The target is an ADF-H domain-containing protein from Tracheophyta.

Target sequence: MSNSASGMAVCDECKHKFQDLKAKRSFRFIVFKINEKVQQVVVDKVGQPGESYDDFTACLPADECRYAVFDFDFVTDENCQKSKIFFISWAPDTSRVRSKMLYASSKDRFKRELEGIQVELQATDPSEMSMDIVKARAL

Starting binder sequence: QDELEEDLEFVIEYGQEQIRLIRAAGDDDAEERIQFYLDLMPEFSAEVHRRKRRRRREEASGGHHHHQ

Structure prediction before any mutation:
């Protein structure tokens, strides 16, 4: 329970959608953005359970920052079906320095609202979040 | 207006406000969180300063051929 007001506040919808993803597996992914007009992190898009990782990465703008969570399903070397919830901080080099600062400063506050994140990735282009990288981090 | 300079000025002011809020909250990790901003602020401030110096040199040379 932090009394800190640093970083952007988190809209209740973000927490509700994340809980649905985590507890009910209702979404494959959620993309979040900072809405400066209301000074909150808000839901940008959701992905249905049948959508792929490629569908997810297509939702990340080439020149704007985002946060995201992705429910990654995989099979272990012991042939066990497992999943891990990834948190992705998307900060492309072409995004504004204003945006980069707002996202960097708000990340820890936002993550505290999303209990159950298992892996965190920081990416400035698609190659830093390739499926090979995701698989390596999941195992 | 110079959009990058405006963004940098915003970021400096935003960072200073975040530091004030972190100190006021007094959480156990306050010093670590403040250090994040202290590490970034000098670079941002230096870039704003360089841009202002460049504009002054252009004005002083009497060459208002290229407004920015």
């Amino acid at each position: 329970m932090s009394n800190s007001a640093s970083g952007m506040a988190v809209c209740d919808e973000c927490k509700h959608k994340f809980q649905d993803l985590k507890a009910k597996r209702s979404f494959r992914f959620i993309v979040f953005k900072i809405n400066e007009k209301v000074q909150q992190v808000v839901v940008d898009k959701v992905g249905q359970p049948g959508e792929s990782y490629d569908d997810f990465t297509a939702c990340l703008p080439a020149d704007e920052c985002r946060y995201a969570v992705f429910d990654f399903d995989f099979v272990t070397d012991e042939n066990c079906q497992k999943s891990k919830i990834f948190f992705i901080s998307w900060a492309p080099d072409t995004s504004r320095v204003r945006s980069k600062m707002l996202y960097a400063s708000s990340k820890d506050r936002f993550k505290r609202e999303l209990e159950g994140i298992q892996v965190e990735l920081q990416a400035t282009d698609p190659s830093e979040m390739s499926m090979d990288i995701v698989k390596a981090r999941a195992l | 207006q110079d959009e990058l300079e405006e963004d940098l000025e915003f970021v400096i002011e935003y960072g200073q406000e975040q530091i004030r809020l972190i100190r006021a909250a007094g959480d156990d990790d306050a010093e670590e969180r403040i250090q994040f901003y202290l590490d970034l602020m000098p670079e941002f401030s230096a870039e704003v300063h360089r841009r202002k110096r460049r504009r002054r040199r252009e004005e002083a040379s009497g060459g208002h051929h290229h407004h920015q």

All structures and outcomes below are computational predictions, and none has been tested experimentally.

## Mutant 1

Phe10Leu is computed to be strongly negative for binding relative to the incumbent, the best design so far and initially the starting binder. Phe10, on the binder's first helix, lies against the target's Arg98 and Leu102. With leucine, the binder cannot be placed reliably, suggesting that a smaller hydrophobic group does not replace the broad aromatic face.

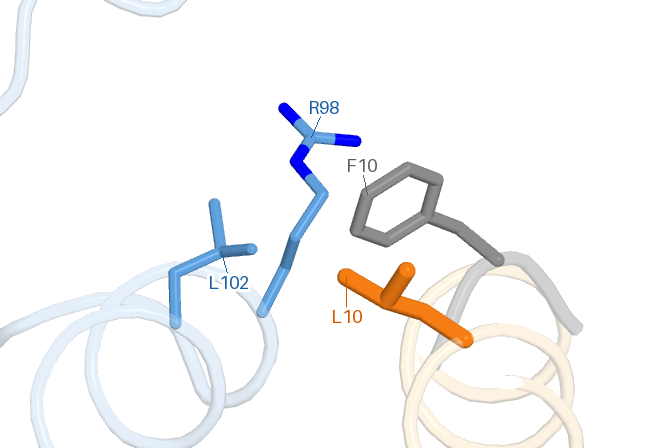
Phe10Leu beside target Arg98 and Leu102, with the old side chain in gray, the new one in orange and target residues in blue. Each close-up shows one of several predicted models, with close polar atoms joined by dashes; the description keeps to bonds found in a majority of the models.

## Mutant 2

Predicted binding after Asp7Arg is much worse than that of the incumbent. Asp7, on the first helix, forms a salt bridge with the target's Arg96 and touches its Val97 and Arg98. The mutant has no dependable pose, plausibly because it loses that bridge and brings positive charge close to the target's arginines.

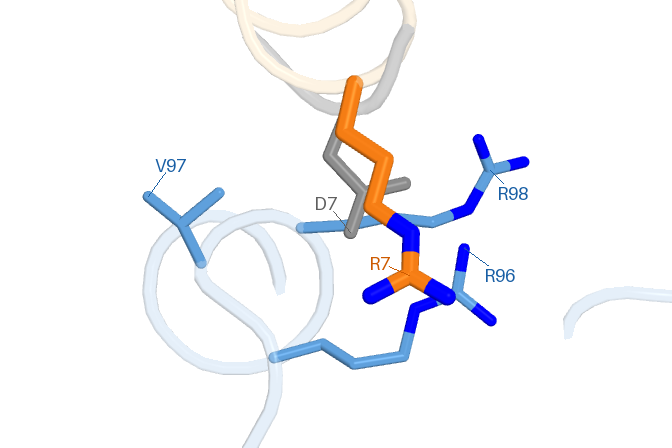
Asp7Arg, overlaid on the earlier design's pose, with target Arg96, Val97 and Arg98.

## Mutant 3

As for Tyr14Gln, the binder is modeled as binding worse. Tyr14, on the first helix, covers the target's Met101, Leu102 and Ser105 and hydrogen bonds to that serine. Glutamine keeps only Met101. The binder shifts, gaining contacts elsewhere but loosening its hold on the target's Val97, so the ring probably helps to seat the helix.

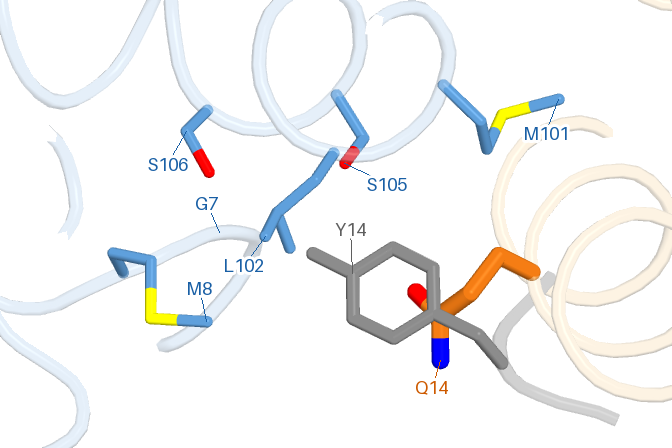
Tyr14Gln near target Met101, Leu102 and Ser105.

## Mutant 4

In the presence of Phe10Ile, predicted binding appears greatly diminished. The ring that meets the target's Arg98 and Leu102 is again removed, and again no trustworthy pose emerges. Isoleucine and leucine giving the same result suggests that this site needs size or flatness as well as hydrophobicity.

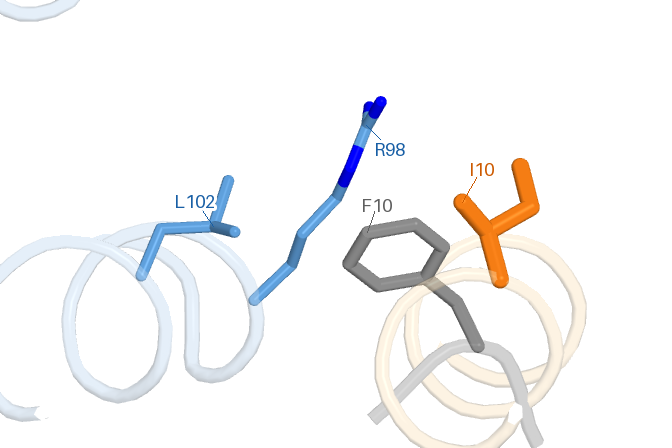
Phe10Ile beside target Arg98 and Leu102.

## Mutant 5

The mutation modeled here is Phe44Arg, and it appears to impair binding. Phe44, on the binder's second helix, rests on the target's Val97 and Met101. The mutant's placement is uncertain, perhaps because a charged group is poorly suited to covering these nonpolar side chains.

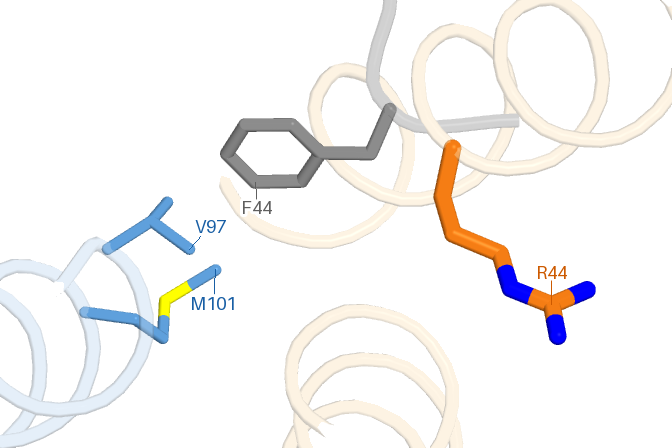
Phe44Arg, overlaid on the earlier design's pose, with target Val97 and Met101.

## Mutant 6

Given Ala25Val, the mutant is expected to roughly equal the incumbent in binding. Ala25, late in the first helix, only grazes the target's Ser4, and valine makes no consistent contact. Extra nonpolar bulk seems to offer little beside this serine-rich loop. The incumbent is retained.

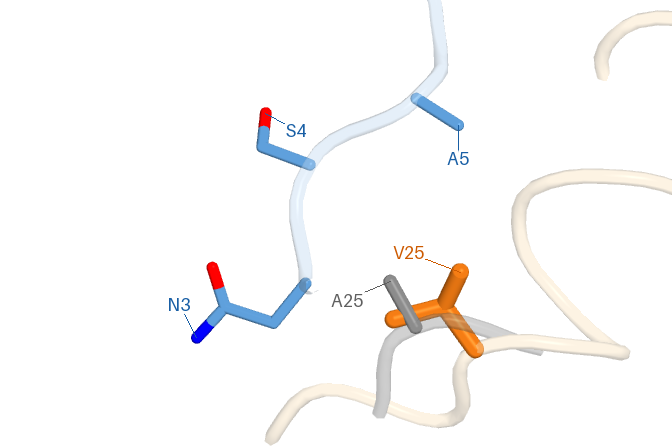
Ala25Val near target Asn3, Ser4 and Ala5.

## Mutant 7

Asp7Ile is computed to be strongly negative for binding. Isoleucine might suit the target's Val97, but it cannot reproduce aspartate's salt bridge with the target's Arg96, and the pose becomes unreliable. Since a neutral replacement fares as poorly as arginine, losing the carboxylate may be enough to explain both results.

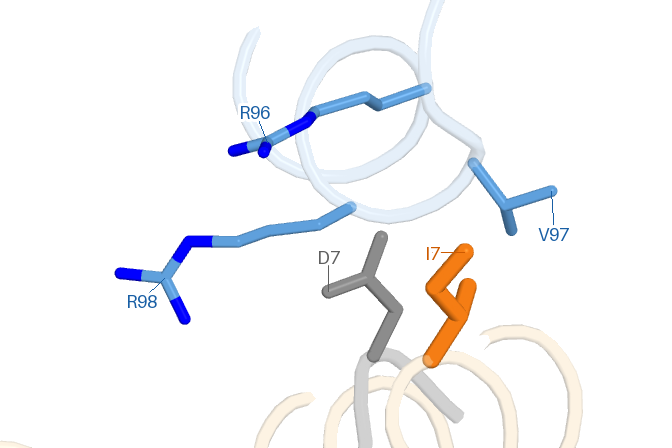
Asp7Ile with target Arg96, Val97 and Arg98.

## Mutant 8

Predicted binding after Glu3Tyr and Phe44Trp is worse than that of the incumbent. At the start of the first helix, Glu3 forms a salt bridge with the target's Arg96, whereas tyrosine leans on its Val97. Trp44 keeps the target's Val97 but loses its Met101, so the larger ring brings no wider coverage. Either mutation could be responsible.

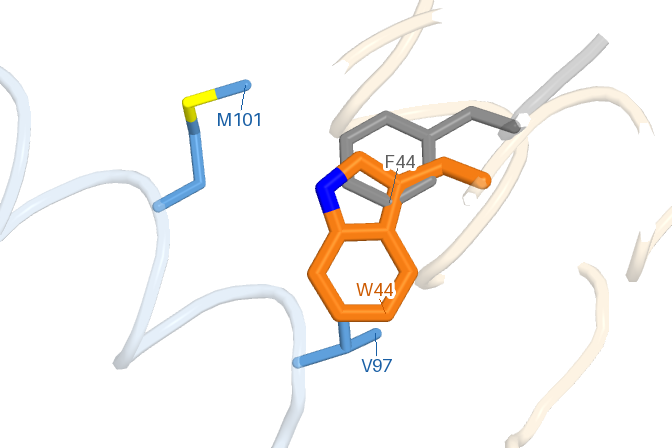
Phe44Trp with target Val97 and Met101.

## Mutant 9

As for Glu3Asp with Arg33Val, the binder is modeled as binding worse. Aspartate shortens the side chain that pairs with the target's Arg96. On the second helix, valine removes Arg33's hydrogen bond to the target's Ser6, along with a possible repulsion from its Arg112. The resulting pose is too uncertain to show which change matters.

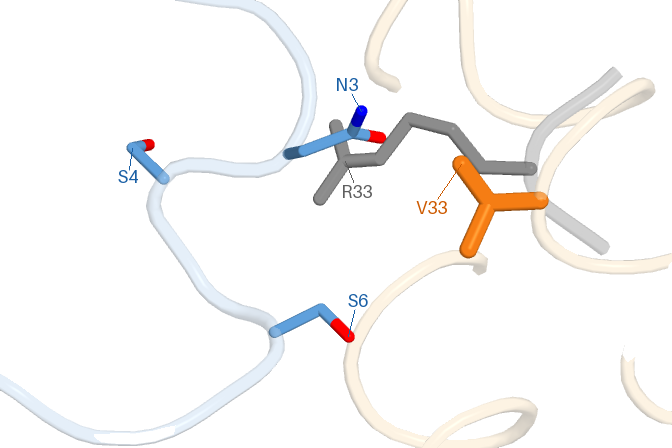
Arg33Val near target Asn3, Ser4 and Ser6.

## Mutant 10

In the presence of Ala25Glu, predicted binding appears enhanced. Where alanine only brushed the target's Ser4, glutamate hydrogen bonds to its Ser4 and Ser6 and to the backbone of its Ala5 and Ser6, although the binder's Ile22 loses contact with that last serine. A carboxylate can accept hydrogen bonds from hydroxyls and backbone amides, which likely explains why it helps where valine does not. This mutant becomes the incumbent.

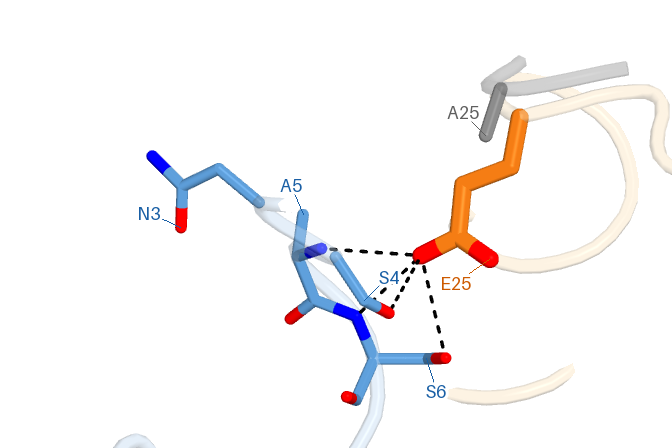
Ala25Glu with target Ser4, Ala5 and Ser6.

## Mutant 11

The mutation modeled here is Arg51Lys, and it appears to enhance binding greatly. Arg51, on the second helix, has no persistent partner. Lysine hydrogen bonds to the backbone of the target's Asp93 and lies along its Val97, despite the like charge of its nearby Lys100.

The binder's Glu6 also gains a salt bridge to the target's Arg96, and its Asp7 a hydrogen bond to the target's Val97 backbone, while some contacts from binder Leu8, Tyr14 and Glu25 lapse. The slimmer lysine may let this end of the binder settle more closely. The mutation is carried forward.

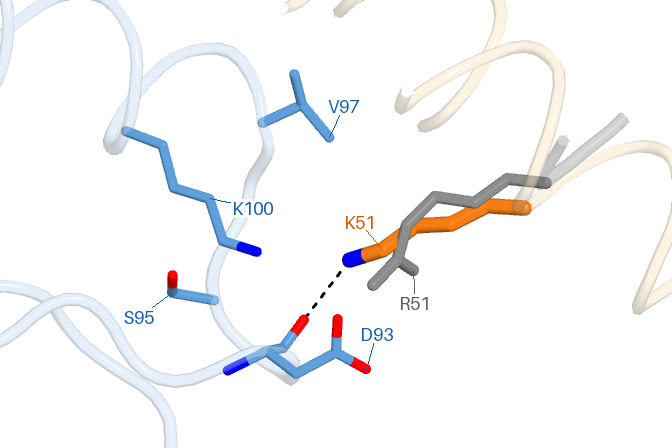
Arg51Lys with target Asp93, Val97 and Lys100, the old binder overlaid on the new pose.

## Mutant 12

Given Val48Phe and Arg54His, the mutant is expected to fall far short of the incumbent in binding. On the second helix, Val48 touches the target's Val97 and Arg54 forms a salt bridge with its Asp93. Neither replacement keeps a stable contact, and the binder's Lys51 also leaves the target's Val97. Phenylalanine may be too bulky, and histidine too short and weakly charged, but their effects cannot be separated.

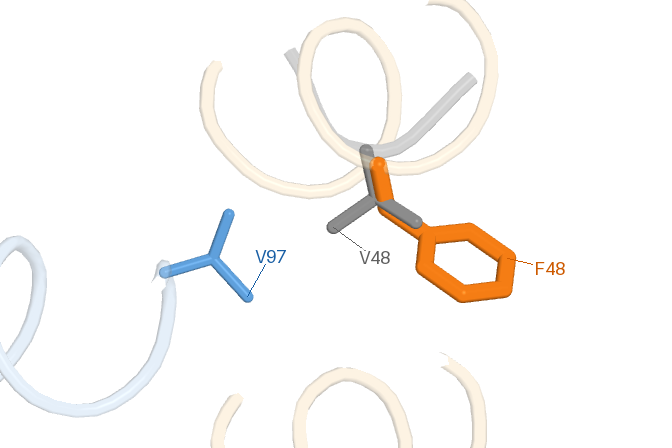
Val48Phe with target Val97.

## Mutant 13

Glu3Tyr with Tyr14Ile is computed to be strongly negative for binding. Tyr3 gives up the salt bridge to the target's Arg96 and finds no new partner. Ile14 keeps the target's Met101 but exchanges its Leu102 for Ala5. The binder shifts, and its Glu6 loses the bridge to the target's Arg96. This echoes the displacement with Tyr14Gln, though Glu3Tyr may contribute.

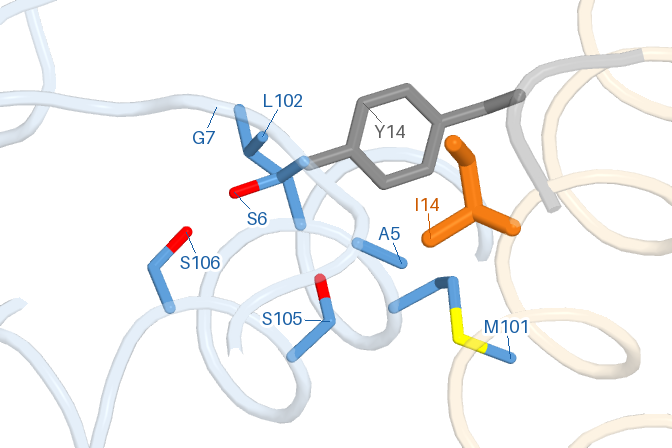
Tyr14Ile near target Ala5, Met101 and Leu102.

## Mutant 14

Predicted binding after Phe44His and Lys51Met is much worse than that of the incumbent. In the incumbent, Phe44 spans the target's Val97, Lys100, Met101 and Ala104, whereas the smaller, more polar histidine only skims Val97. Methionine lacks the amino group with which Lys51 bonds to the target's Asp93 backbone, and it makes no lasting contact. Both losses probably matter, in unknown proportion.

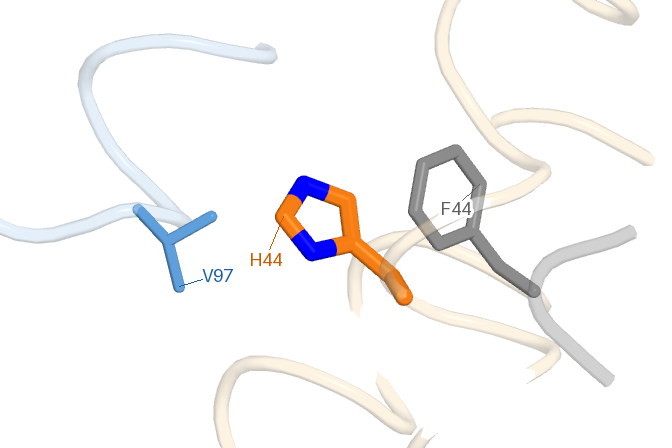
Phe44His with target Val97, the old binder overlaid on the new pose.

## Mutant 15

As for Glu47Asp with Lys51Asn, the binder is modeled as binding far worse. Glu47, on the second helix, touches the target's Val97 and forms a salt bridge with its Lys100, despite lying near its acidic Asp93. Both replacements are shorter and make only marginal contact with the target's Val97. That salt bridge and Lys51's backbone hydrogen bond disappear, suggesting that reach matters even when charge or polarity is kept.

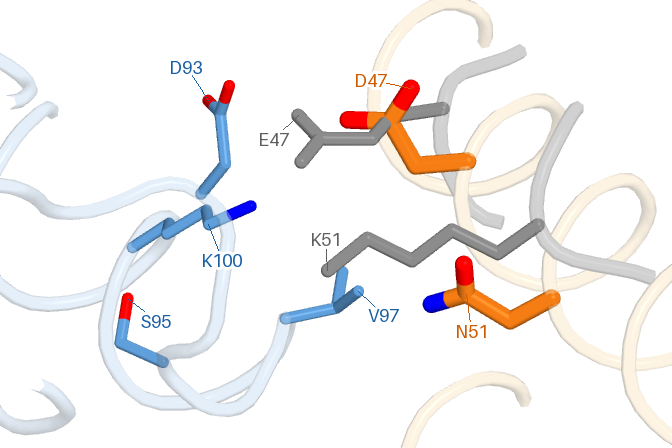
Lys51Asn and Glu47Asp with target Asp93, Val97 and Lys100.

## Mutant 16

In the presence of Glu3Pro and Tyr37His, predicted binding appears enhanced. On the second helix, Tyr37 merely rests against the target's Ser105, whereas histidine hydrogen bonds to it. Asp29, in the binder's loop, gains a salt bridge with the target's Arg112.

Pro3 gives up the salt bridge to the target's Arg96, a loss perhaps tolerated because the binder's Glu6 and Asp7 both pair with that arginine. Proline is also easily accommodated in a helix's first turn. Neither mutation can be credited alone, and both enter the incumbent.

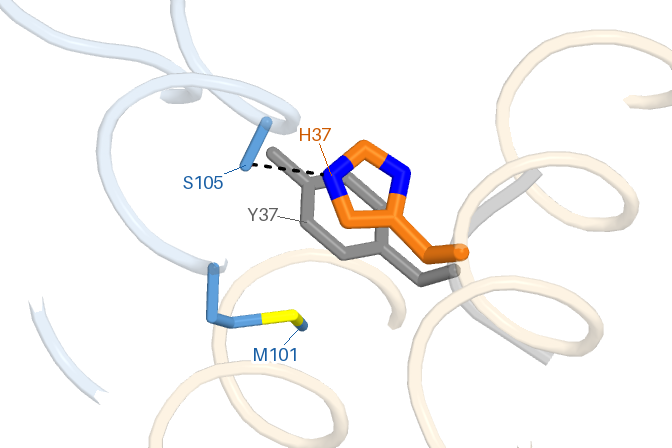
Tyr37His with target Met101 and Ser105.

## Mutant 17

The mutation modeled here is Phe44Met, and it appears to impair binding severely. Methionine keeps the target's Val97 but loses its Lys100, Met101 and Ala104. The binder shifts, and its Glu6 no longer pairs with the target's Arg96. Alongside the other replacements at this position, this suggests that phenylalanine's particular shape matters beyond its hydrophobicity.

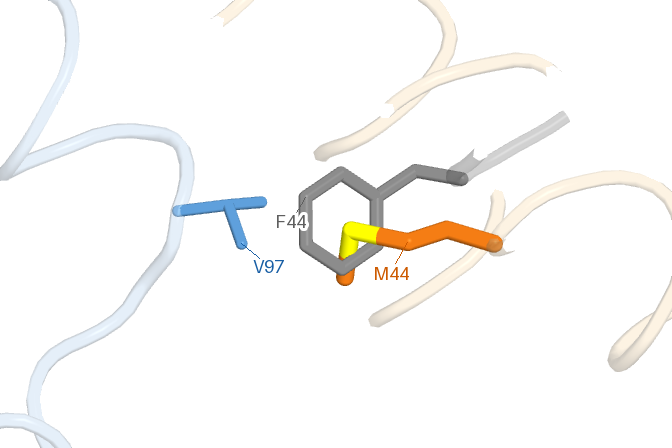
Phe44Met with target Val97, the old binder overlaid on the new pose.

## Mutant 18

Given Met41Lys, the mutant is expected to fall far short of the incumbent in binding. Met41, on the second helix, only lightly touches the target's Met101, and lysine has no regular partner. The binder's Glu25 also loses a hydrogen bond to the target's Ser6. These small changes do not readily explain so large an effect.

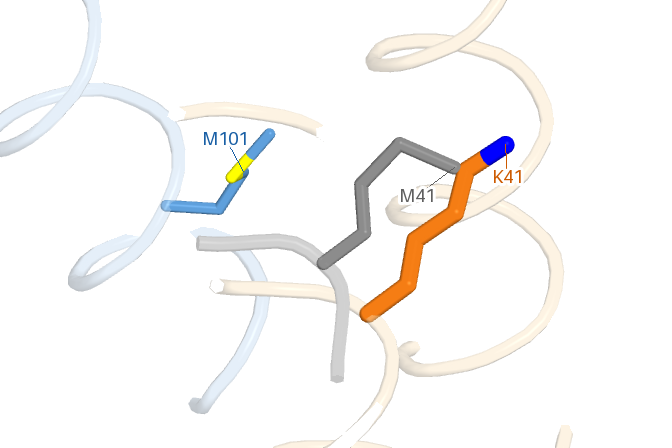
Met41Lys with target Met101.

## The resulting design

The best design overall is mutant 16, which carries Glu3Pro, Ala25Glu, Tyr37His and Arg51Lys. It has a confidently modeled interface and is predicted to bind far better than the starting binder.

Final binder sequence: QDPLEEDLEFVIEYGQEQIRLIRAEGDDDAEERIQFHLDLMPEFSAEVHRKKRRRRREEASGGHHHHQ

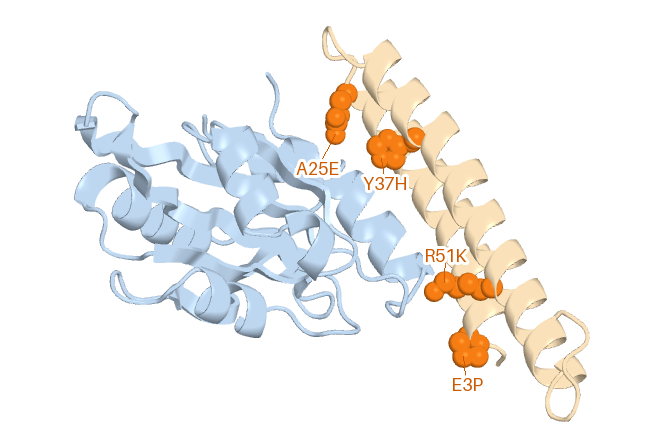
The whole final complex, with the target in pale blue, the binder in pale orange and side chains that differ from the start as orange spheres.

## What the predictions favor

The predictions favor an aromatic core against the target helix that runs through Val97, Met101 and Ser105. The binder's Phe10 covers target Arg98 and Leu102, its Tyr14 covers target Met101, Leu102 and Ser105, and its Phe44 covers target Val97, Lys100, Met101 and Ala104. Every mutant that replaces one of these rings ranks lower, even with another hydrophobic side chain.

Around this core, the predictions favor polar groups of suitable charge and reach. Binder position 7 calls for an acid facing the target's Arg96, supported by the binder's Glu6. Glutamate at binder position 25 suits the target's loop from Ser4 to Ser6, and lysine at binder position 51 reaches the target's Asp93 backbone where arginine does not. Evidence from paired mutations, which is less decisive, supports the binder's His37 facing target Ser105, its Glu47 facing target Lys100, its Val48 against target Val97 and its Arg54 facing target Asp93.

The changes to avoid, on these predictions, are replacing the core rings, neutralizing or reversing the charge at binder position 7, shortening the side chains at binder positions 47 and 51 together, and placing lysine at binder position 41, however peripheral that site looks.